Interviewer: Our subject is the surface that a 92-residue minibinder covers on a MoaD/ThiS family protein from Cyanophyceae.

The target's sequence is: MAVKVLVPTPLQQFTKNKATVECSASNVGDLIESLEASFPGIKARLCDEEGAPRRFLNFYVNSEDIRFLDGTKTPLKDGDEVSIVPAVAGG

The binder starts as: SAMRRAIRRQIRRLARDFRRAVERGDKKAMVRYAEAIGFLFAQLGELSNDEADRLYKLVKEKGSERRYKRKFRRLARAVERGDVDEIRRILQ

Co-folded model of the target and the binder:
């Protein structure tokens, strides 16, 4: 089994218009690398030049924001769901 | 929806941040804000991915050029108003 990734609309241009893709990864950082291997160009949209996730994106693992977990080191298992969505401030 | 309203509020905040970056000549900040703005308009379906990319490239390529400062002020105002037609005119 694999990790299910929900891709925000503007990035679906890299995933052949798929809103959901599957990747193998042991953590969020590895997931980003796996996505780049499968969909060249997507990492530049997910991360800045230093390799940190873009500030205007949130990553969720099973509905929990990775900033409240281990960031890109957050572990992933088969069957986990990772959502990549726009970061918007409340109110 | 609540999500679309939140995105529009964020775009307005980013427009103001972009304008301030233009005034201080901070190209790195201008590029960061332009990328986020284009992404959010694309999320709303109001700009195409190609249009968002043109916005990013304009700012990345011309952001340090003083002769573009007036154009970038126009862009900031159009973004803040959500005036997609004016944004498109600026990108031409």
């Amino acid at each position: 089994m694999a990790v299910k990734v929900l891709v925000p609309t503007p990035l679906q241009q890299f995933t052949k218009n798929k809103a959901t893709v599957e990747c193998s990864a042991s953590n969020v950082g590895d997931l980003i690398e796996s996505l780049e291997a499968s969909f060249p160009g997507i990492k530049a949209r997910l991360c800045d030049e230093e390799g940190a996730p873009r500030r205007f994106l949130n990553f969720y693992v099973n509905s929990e924001d990775i900033r409240f977990l281990d960031g890109t080191k957050t572990p992933l298992k088969d069957g986990d769901e990772v959502s990549i969505v726009p970061a918007v401030a409340g109110g | 929806s609540a999500m679309r309203r939140a995105i529009r509020r964020q775009i307005r905040r980013l427009a103001r941040d972009f304008r301030r970056a233009v005034e201080r000549g901070d190209k790195k900040a201008m590029v960061r804000y332009a990328e986020a703005i284009g992404f959010l308009f694309a999320q709303l379906g109001e700009l195409s991915n190609d249009e968002a990319d043109r916005l990013y490239k304009l700012v990345k390529e011309k952001g340090s050029e003083r002769r573009y400062k007036r154009k970038f002020r126009r862009l900031a105002r159009a973004v803040e108003r959500g005036d997609v037609d004016e944004i498109r005119r600026i990108l031409q």

What is that surface like?

Designer: It has a nonpolar patch made of Pro8, Pro10, Leu11, Phe56, Leu57, Pro86 and Val88, along with polar Gln13 and positively charged Arg45, Arg54 and Arg55. The binder meets it mainly through helix 2. All structures and outcomes here are computed, and none is confirmed by experiment.

Interviewer: The starting design is the current lead. What does E35K do to it?

Designer: The binder's Glu35, in helix 2, forms a salt bridge with the target's Arg54 and rests against Phe56. The mutant ranks lower, so glutamate stays. No reliable pose emerges for lysine. Losing the salt bridge may contribute, but this mutant cannot show that a negative charge is required.

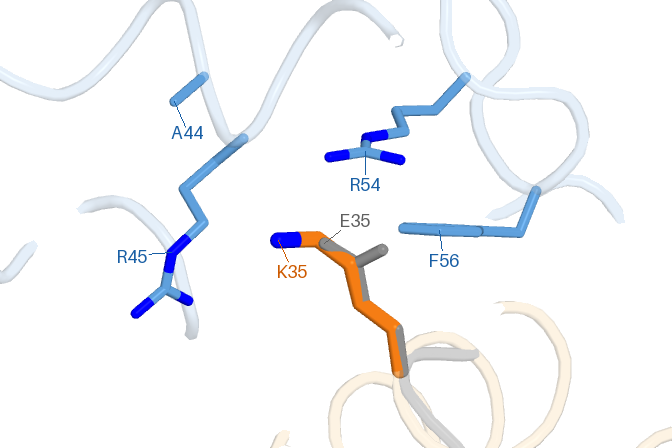
E35K is laid onto the earlier pose, with the old side chain gray, the new one orange, and the target's Arg45, Arg54 and Phe56 blue. Only one of the repeated predictions is pictured each time, with dashes for its possible hydrogen bonds; some don't hold up in repeat predictions, and the text doesn't count them.

Interviewer: How about M3L, in helix 1?

Designer: The binder's Met3 only grazes the target's Val88, yet leucine ranks lower and is dropped. The binder's placement becomes uncertain, which so faint a contact does little to explain.

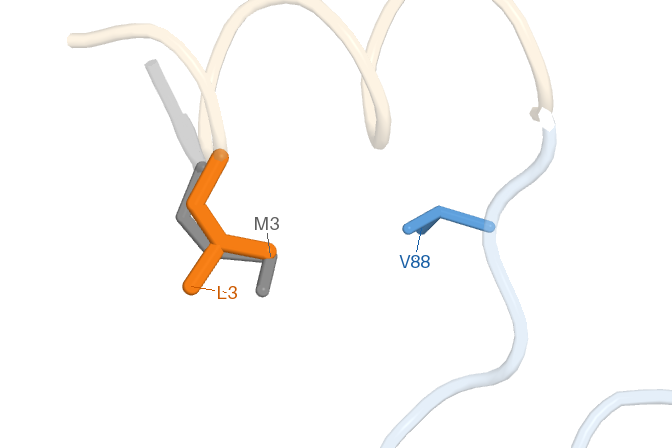
M3L is shown beside the target's Val88.

Interviewer: What happens with A6P/L40Y/Q43S/L91A?

Designer: The binder's Ala6, in helix 1, touches the target's Val88. In helix 2, Leu40 brushes the target's Pro86, while Gln43 meets Pro10 and Pro86. Leu91, in helix 5, has no lasting contact. This mutant ranks far higher and becomes the current lead.

The new Tyr40 lies against the target's Phe56, Pro86 and Ala87 and hydrogen-bonds to the Ala87 backbone. Pro6 still touches the target's Val88, Ser43 keeps only the Pro10 contact, and Ala91 stays unengaged. The binder's Met3 and Gln10 also settle against Val88, and its Asn49 hydrogen-bonds to the Pro10 backbone, though its Phe39 loses Leu11. Tyrosine's ring and hydroxyl plausibly suit a nonpolar surface with exposed backbone, but no single change can take the credit.

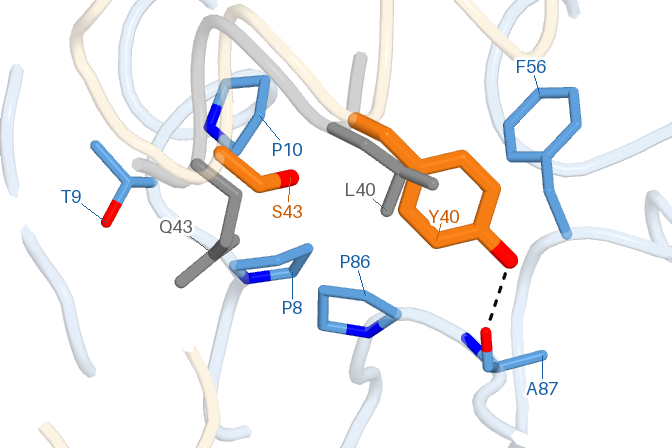
Q43S and L40Y appear with the target's Pro10, Phe56, Pro86 and Ala87.

Interviewer: And D53L, in helix 3?

Designer: The binder's Asp53, salt-bridged to the target's Arg45 at the start, only just reaches it in the current lead. With leucine the design ranks far lower and has no dependable pose. A carboxylate near that arginine probably matters even without close contact, so aspartate remains.

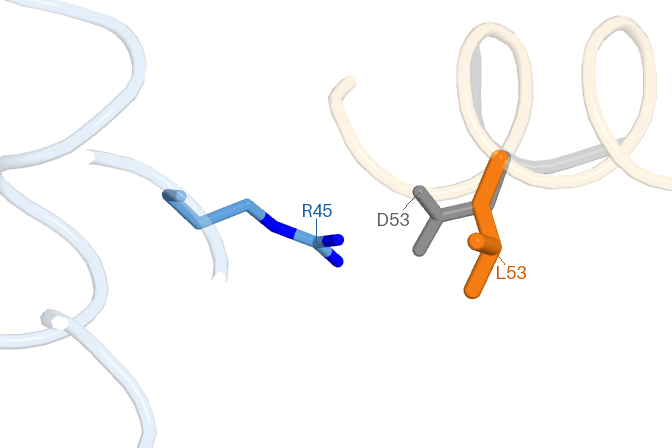
D53L is overlaid on the earlier pose near the target's Arg45.

Interviewer: What does A36Y do?

Designer: The binder's Ala36, in helix 2, sits against the target's Phe56. Tyrosine ranks far lower and is discarded. The complex cannot be placed with confidence, perhaps because a space that fits a methyl group has no room for a ring.

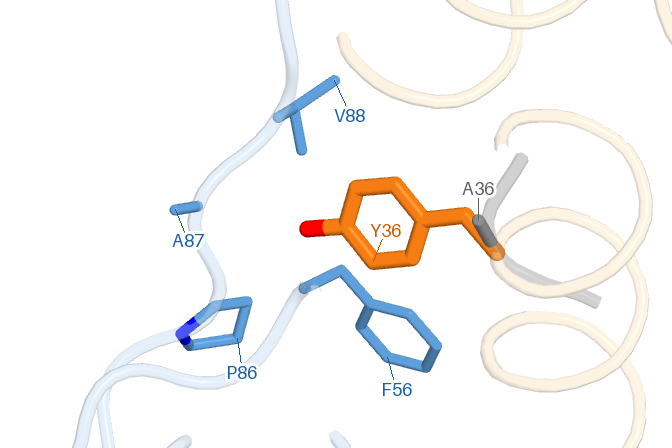
A36Y is drawn with the target's Phe56, Pro86, Ala87 and Val88.

Interviewer: Where does S43K land?

Designer: The binder's Ser43 touches the target's Pro10, and replacing it ranks far lower, leaving no trustworthy pose. Glutamine fits here in the starting design, so length alone is a doubtful explanation. Lysine's charge may be unwelcome beside the nonpolar prolines. Serine is kept.

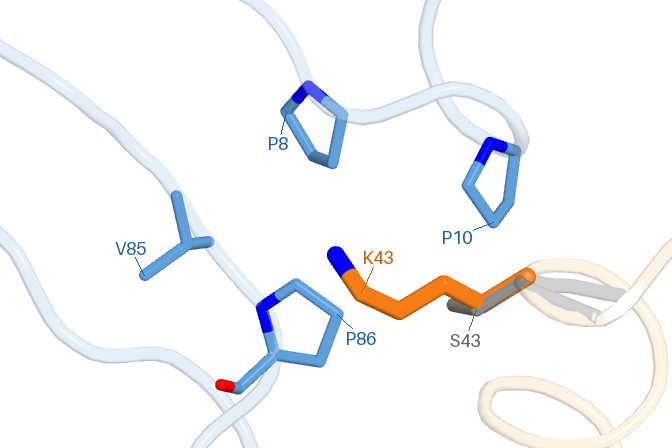
S43K is superimposed on the earlier pose by the target's Pro8, Pro10, Val85 and Pro86.

Interviewer: What about F39M?

Designer: From helix 2, the binder's Phe39 reaches the target's Pro8, Pro10, Phe56, Leu57 and Pro86. Methionine ranks far lower and is not retained. Its pose is uncertain, but a thin, flexible chain probably cannot fill this site as a flat ring does.

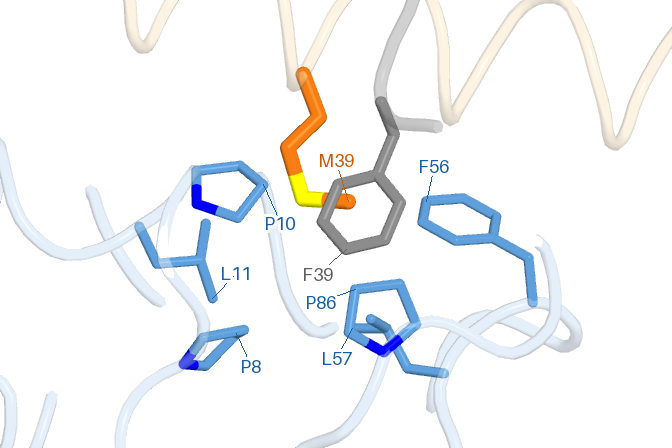
F39M is seen among the target's Pro8, Pro10, Leu11, Phe56, Leu57 and Pro86.

Interviewer: R32E reverses a charge in helix 2. How does it fare?

Designer: The binder's Arg32 has no consistent partner in the current lead. The mutant ranks higher and takes over. Glu32 has no steady partner either, so direct contacts don't explain the gain. In the starting design, however, Arg32 lies near the target's Arg55, which suggests relief of repulsion between like charges.

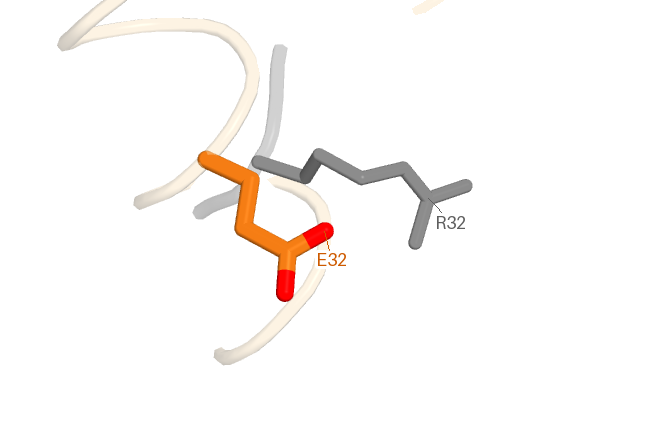
R32E is shown with no target residue close enough to draw.

Interviewer: E35D keeps the charge and shortens the side chain. What follows?

Designer: The binder's Glu35 still pairs with the target's Arg54 and leans on Phe56. Aspartate ranks far lower, so Glu35 stays. Both contacts survive, leaving the drop unexplained by contacts alone. Possibly the shorter chain makes them with poorer geometry.

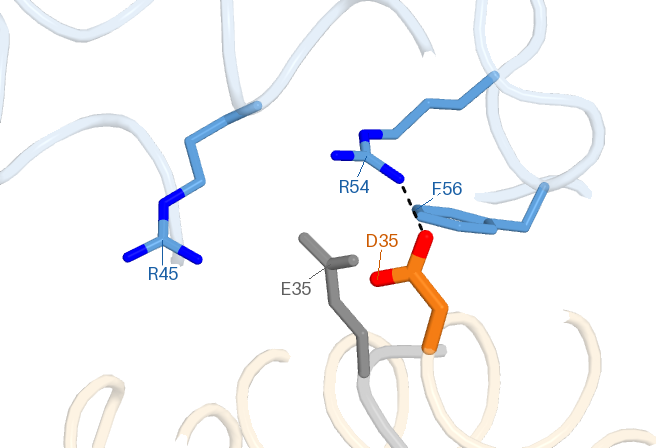
E35D appears beside the target's Arg45, Arg54 and Phe56.

Interviewer: And P6K?

Designer: The binder's Pro6 rests on the target's Val88. This mutant ranks lower, and proline is kept. Lysine still touches Val88, but the binder's Ile7 loses its contact with the target's Pro86. Proline may help set how this end of helix 1 lies.

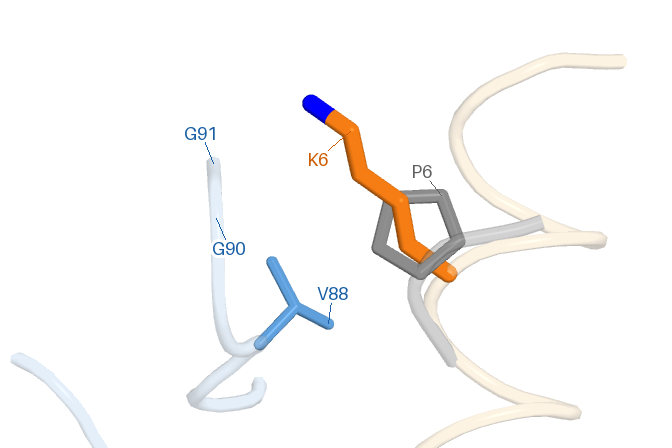
P6K is pictured with the target's Val88, Gly90 and Gly91.

Interviewer: What comes of N49L, in helix 3?

Designer: In the current lead, the binder's Asn49 touches just the target's Gln13. Leucine ranks higher and is carried forward. It keeps Gln13 and adds the target's Phe14 and Arg45, while the binder's Phe39 regains Leu11. A nonpolar side chain likely suits the Phe14 ring and the hydrocarbon stretches of glutamine and arginine.

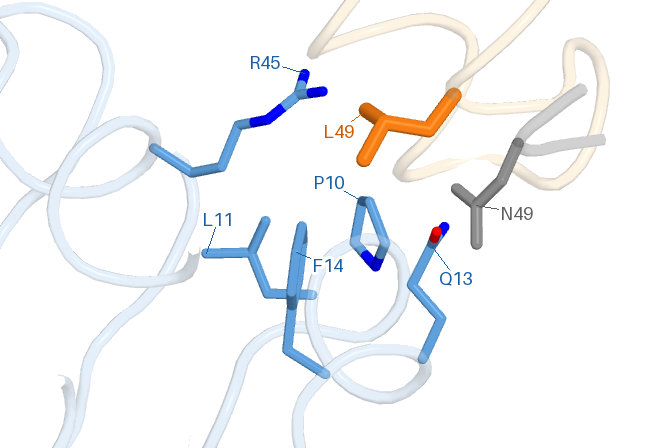
N49L is shown with the target's Gln13, Phe14 and Arg45.

Interviewer: How does F39W compare?

Designer: The binder's Phe39 now nestles among the target's Pro8, Pro10, Leu11, Phe56 and Leu57. Tryptophan ranks far lower and is set aside. It touches the same residues, but the binder's Ser43 shifts from the target's Pro10 to Pro86, and its Leu49 trades Phe14 for Pro10. The larger ring seems to disturb the fit of its neighbours.

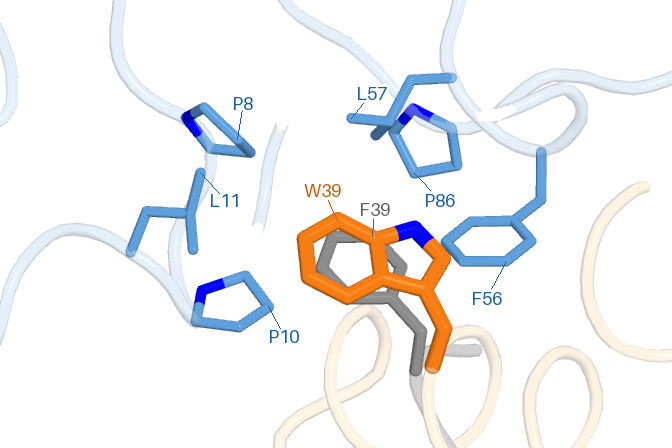
F39W is drawn among the target's Pro8, Pro10, Leu11, Phe56, Leu57 and Pro86.

Interviewer: What about R9K/E32D/Y40I/S43A?

Designer: The binder's Arg9, in helix 1, touches the target's Gly91, and its Glu32 now forms a salt bridge with Arg55. Its Tyr40 meets Phe56, Pro86 and Ala87, with the backbone hydrogen bond, and its Ser43 meets Pro10. Together the changes rank far lower, and none is kept. No convincing pose results. Isoleucine cannot supply tyrosine's ring or hydroxyl, a plausible cost, but any of the changes could contribute.

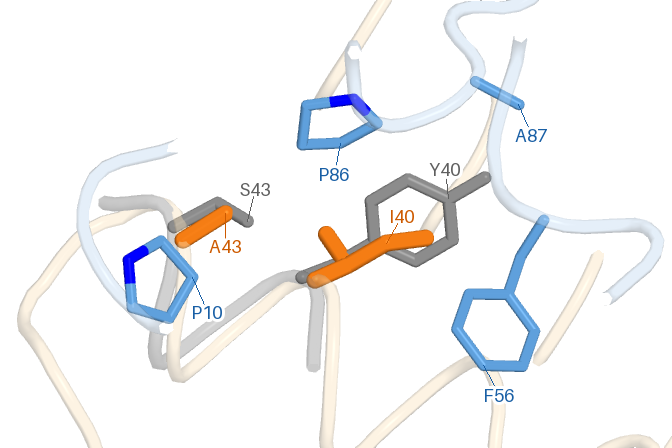
Y40I and S43A appear with the target's Pro10, Phe56, Pro86 and Ala87.

Interviewer: What does A42T do in helix 2?

Designer: The binder's Ala42 lies against the target's Pro10. The mutant ranks far lower, so alanine stays. Threonine still reaches Pro10, but the binder's Ser43 no longer does, suggesting that the branched side chain crowds this close approach.

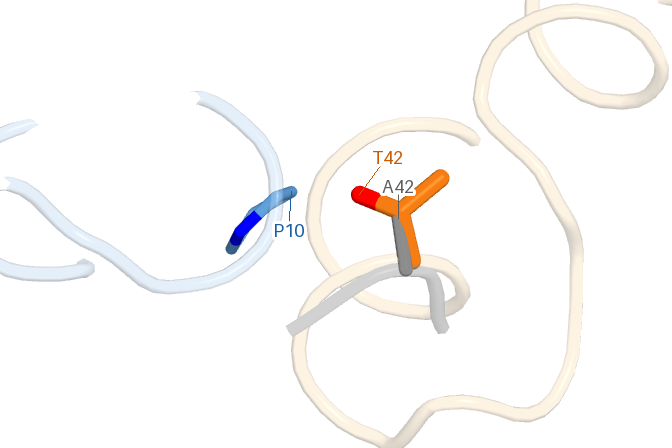
A42T is seen next to the target's Pro10.

Interviewer: And A42E?

Designer: It replaces the same alanine against the target's Pro10, also ranks far lower, and is likewise dropped. Glutamate keeps that contact, but the binder's Phe39, Ser43 and Leu49 lose the target's Pro8, Pro10 and Arg45, respectively. Both replacements are larger and more polar than alanine, and either property could be the trouble.

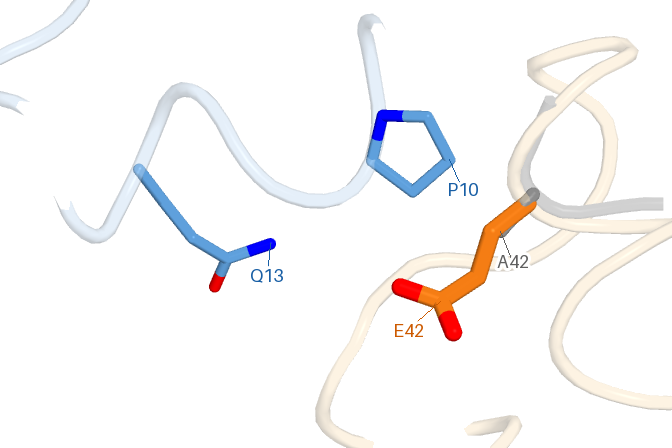
A42E is pictured with the target's Pro10 and Gln13.

Interviewer: E32Q removes a charge. What is the result?

Designer: The binder's Glu32 pairs with the target's Arg55. The ranking hardly moves, and the current lead stands. Glutamine makes no stable contact, so the salt bridge appears dispensable. That fits the idea that the earlier gain comes mostly from removing arginine.

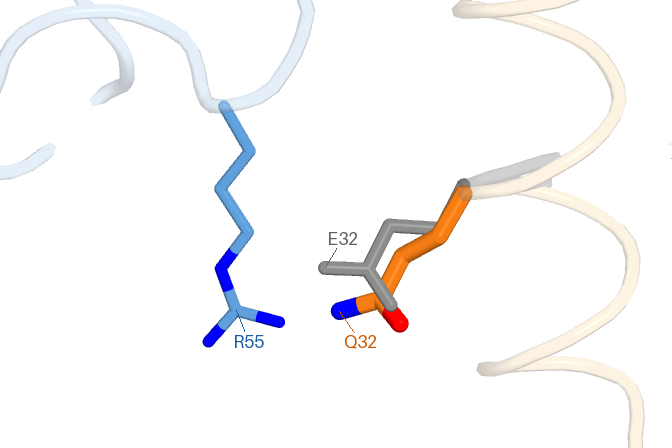
E32Q is shown near the target's Arg55.

Interviewer: How does E35R fare?

Designer: The binder's Glu35 again has the target's Arg54 and Phe56 as partners. Arginine ranks about level, so glutamate is retained. Arg35 keeps the Phe56 contact but sits near the target's like-charged Arg45 and Arg54, and the binder's Glu32 loses its bridge to Arg55. The contacts don't explain this tolerance. Since aspartate ranks far lower, reach may matter more than charge. Yet lysine is long too and ranks lower, albeit in the starting design, so length is no guarantee.

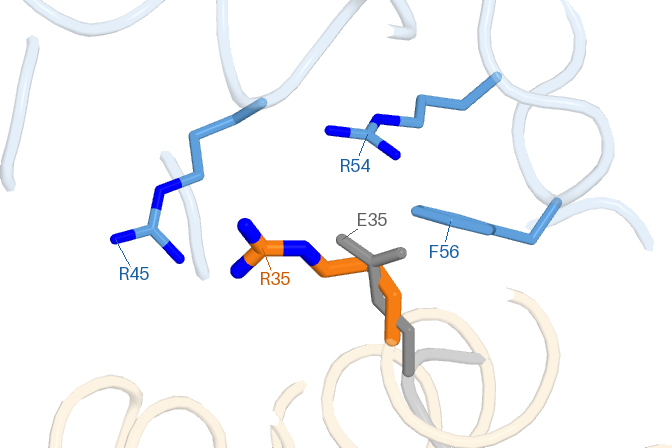
E35R appears with the target's Arg45, Arg54 and Phe56.

Interviewer: Which design ranks highest overall?

Designer: The one carrying A6P/R32E/L40Y/Q43S/N49L/L91A. It ranks far higher than the start, and its interface is predicted with confidence.

Its sequence is: SAMRRPIRRQIRRLARDFRRAVERGDKKAMVEYAEAIGFYFASLGELSLDEADRLYKLVKEKGSERRYKRKFRRLARAVERGDVDEIRRIAQ

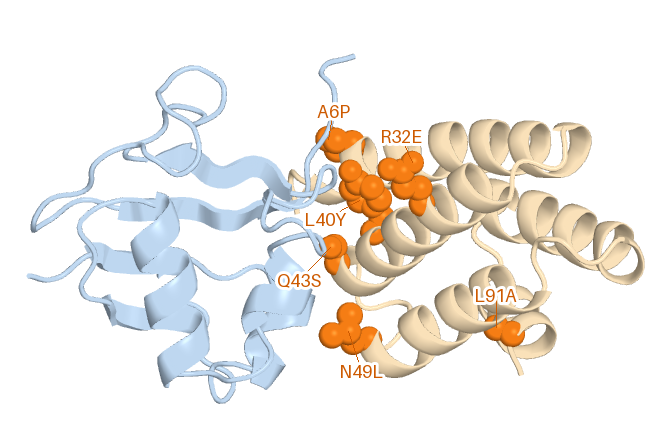
The whole final complex shows the target in pale blue, the binder in pale orange, and side chains that differ from the start as orange spheres.

Interviewer: So what does this target want from a binder?

Designer: The predictions favor a closely fitted helix 2. Its centre is the binder's Phe39, set among the target's Pro8, Pro10, Leu11, Phe56 and Leu57, where neither methionine nor tryptophan substitutes. Small binder residues flank it, with Ala36 facing Phe56, and Ala42 and Ser43 facing Pro10. The binder's Tyr40 adds a ring and a hydrogen bond to the target's Ala87 backbone, though its own contribution is never isolated.

Farther out, they favor the binder's Met3 and Pro6 against the target's Val88, nonpolar Leu49 by Phe14, and acidic Asp53 near Arg45. Binder position 32 takes glutamate or glutamine, and position 35 glutamate or arginine. They disfavor arginine at 32, aspartate or lysine at 35, larger side chains at 36 and 42, lysine at 43, and leucine in place of the acid at 53.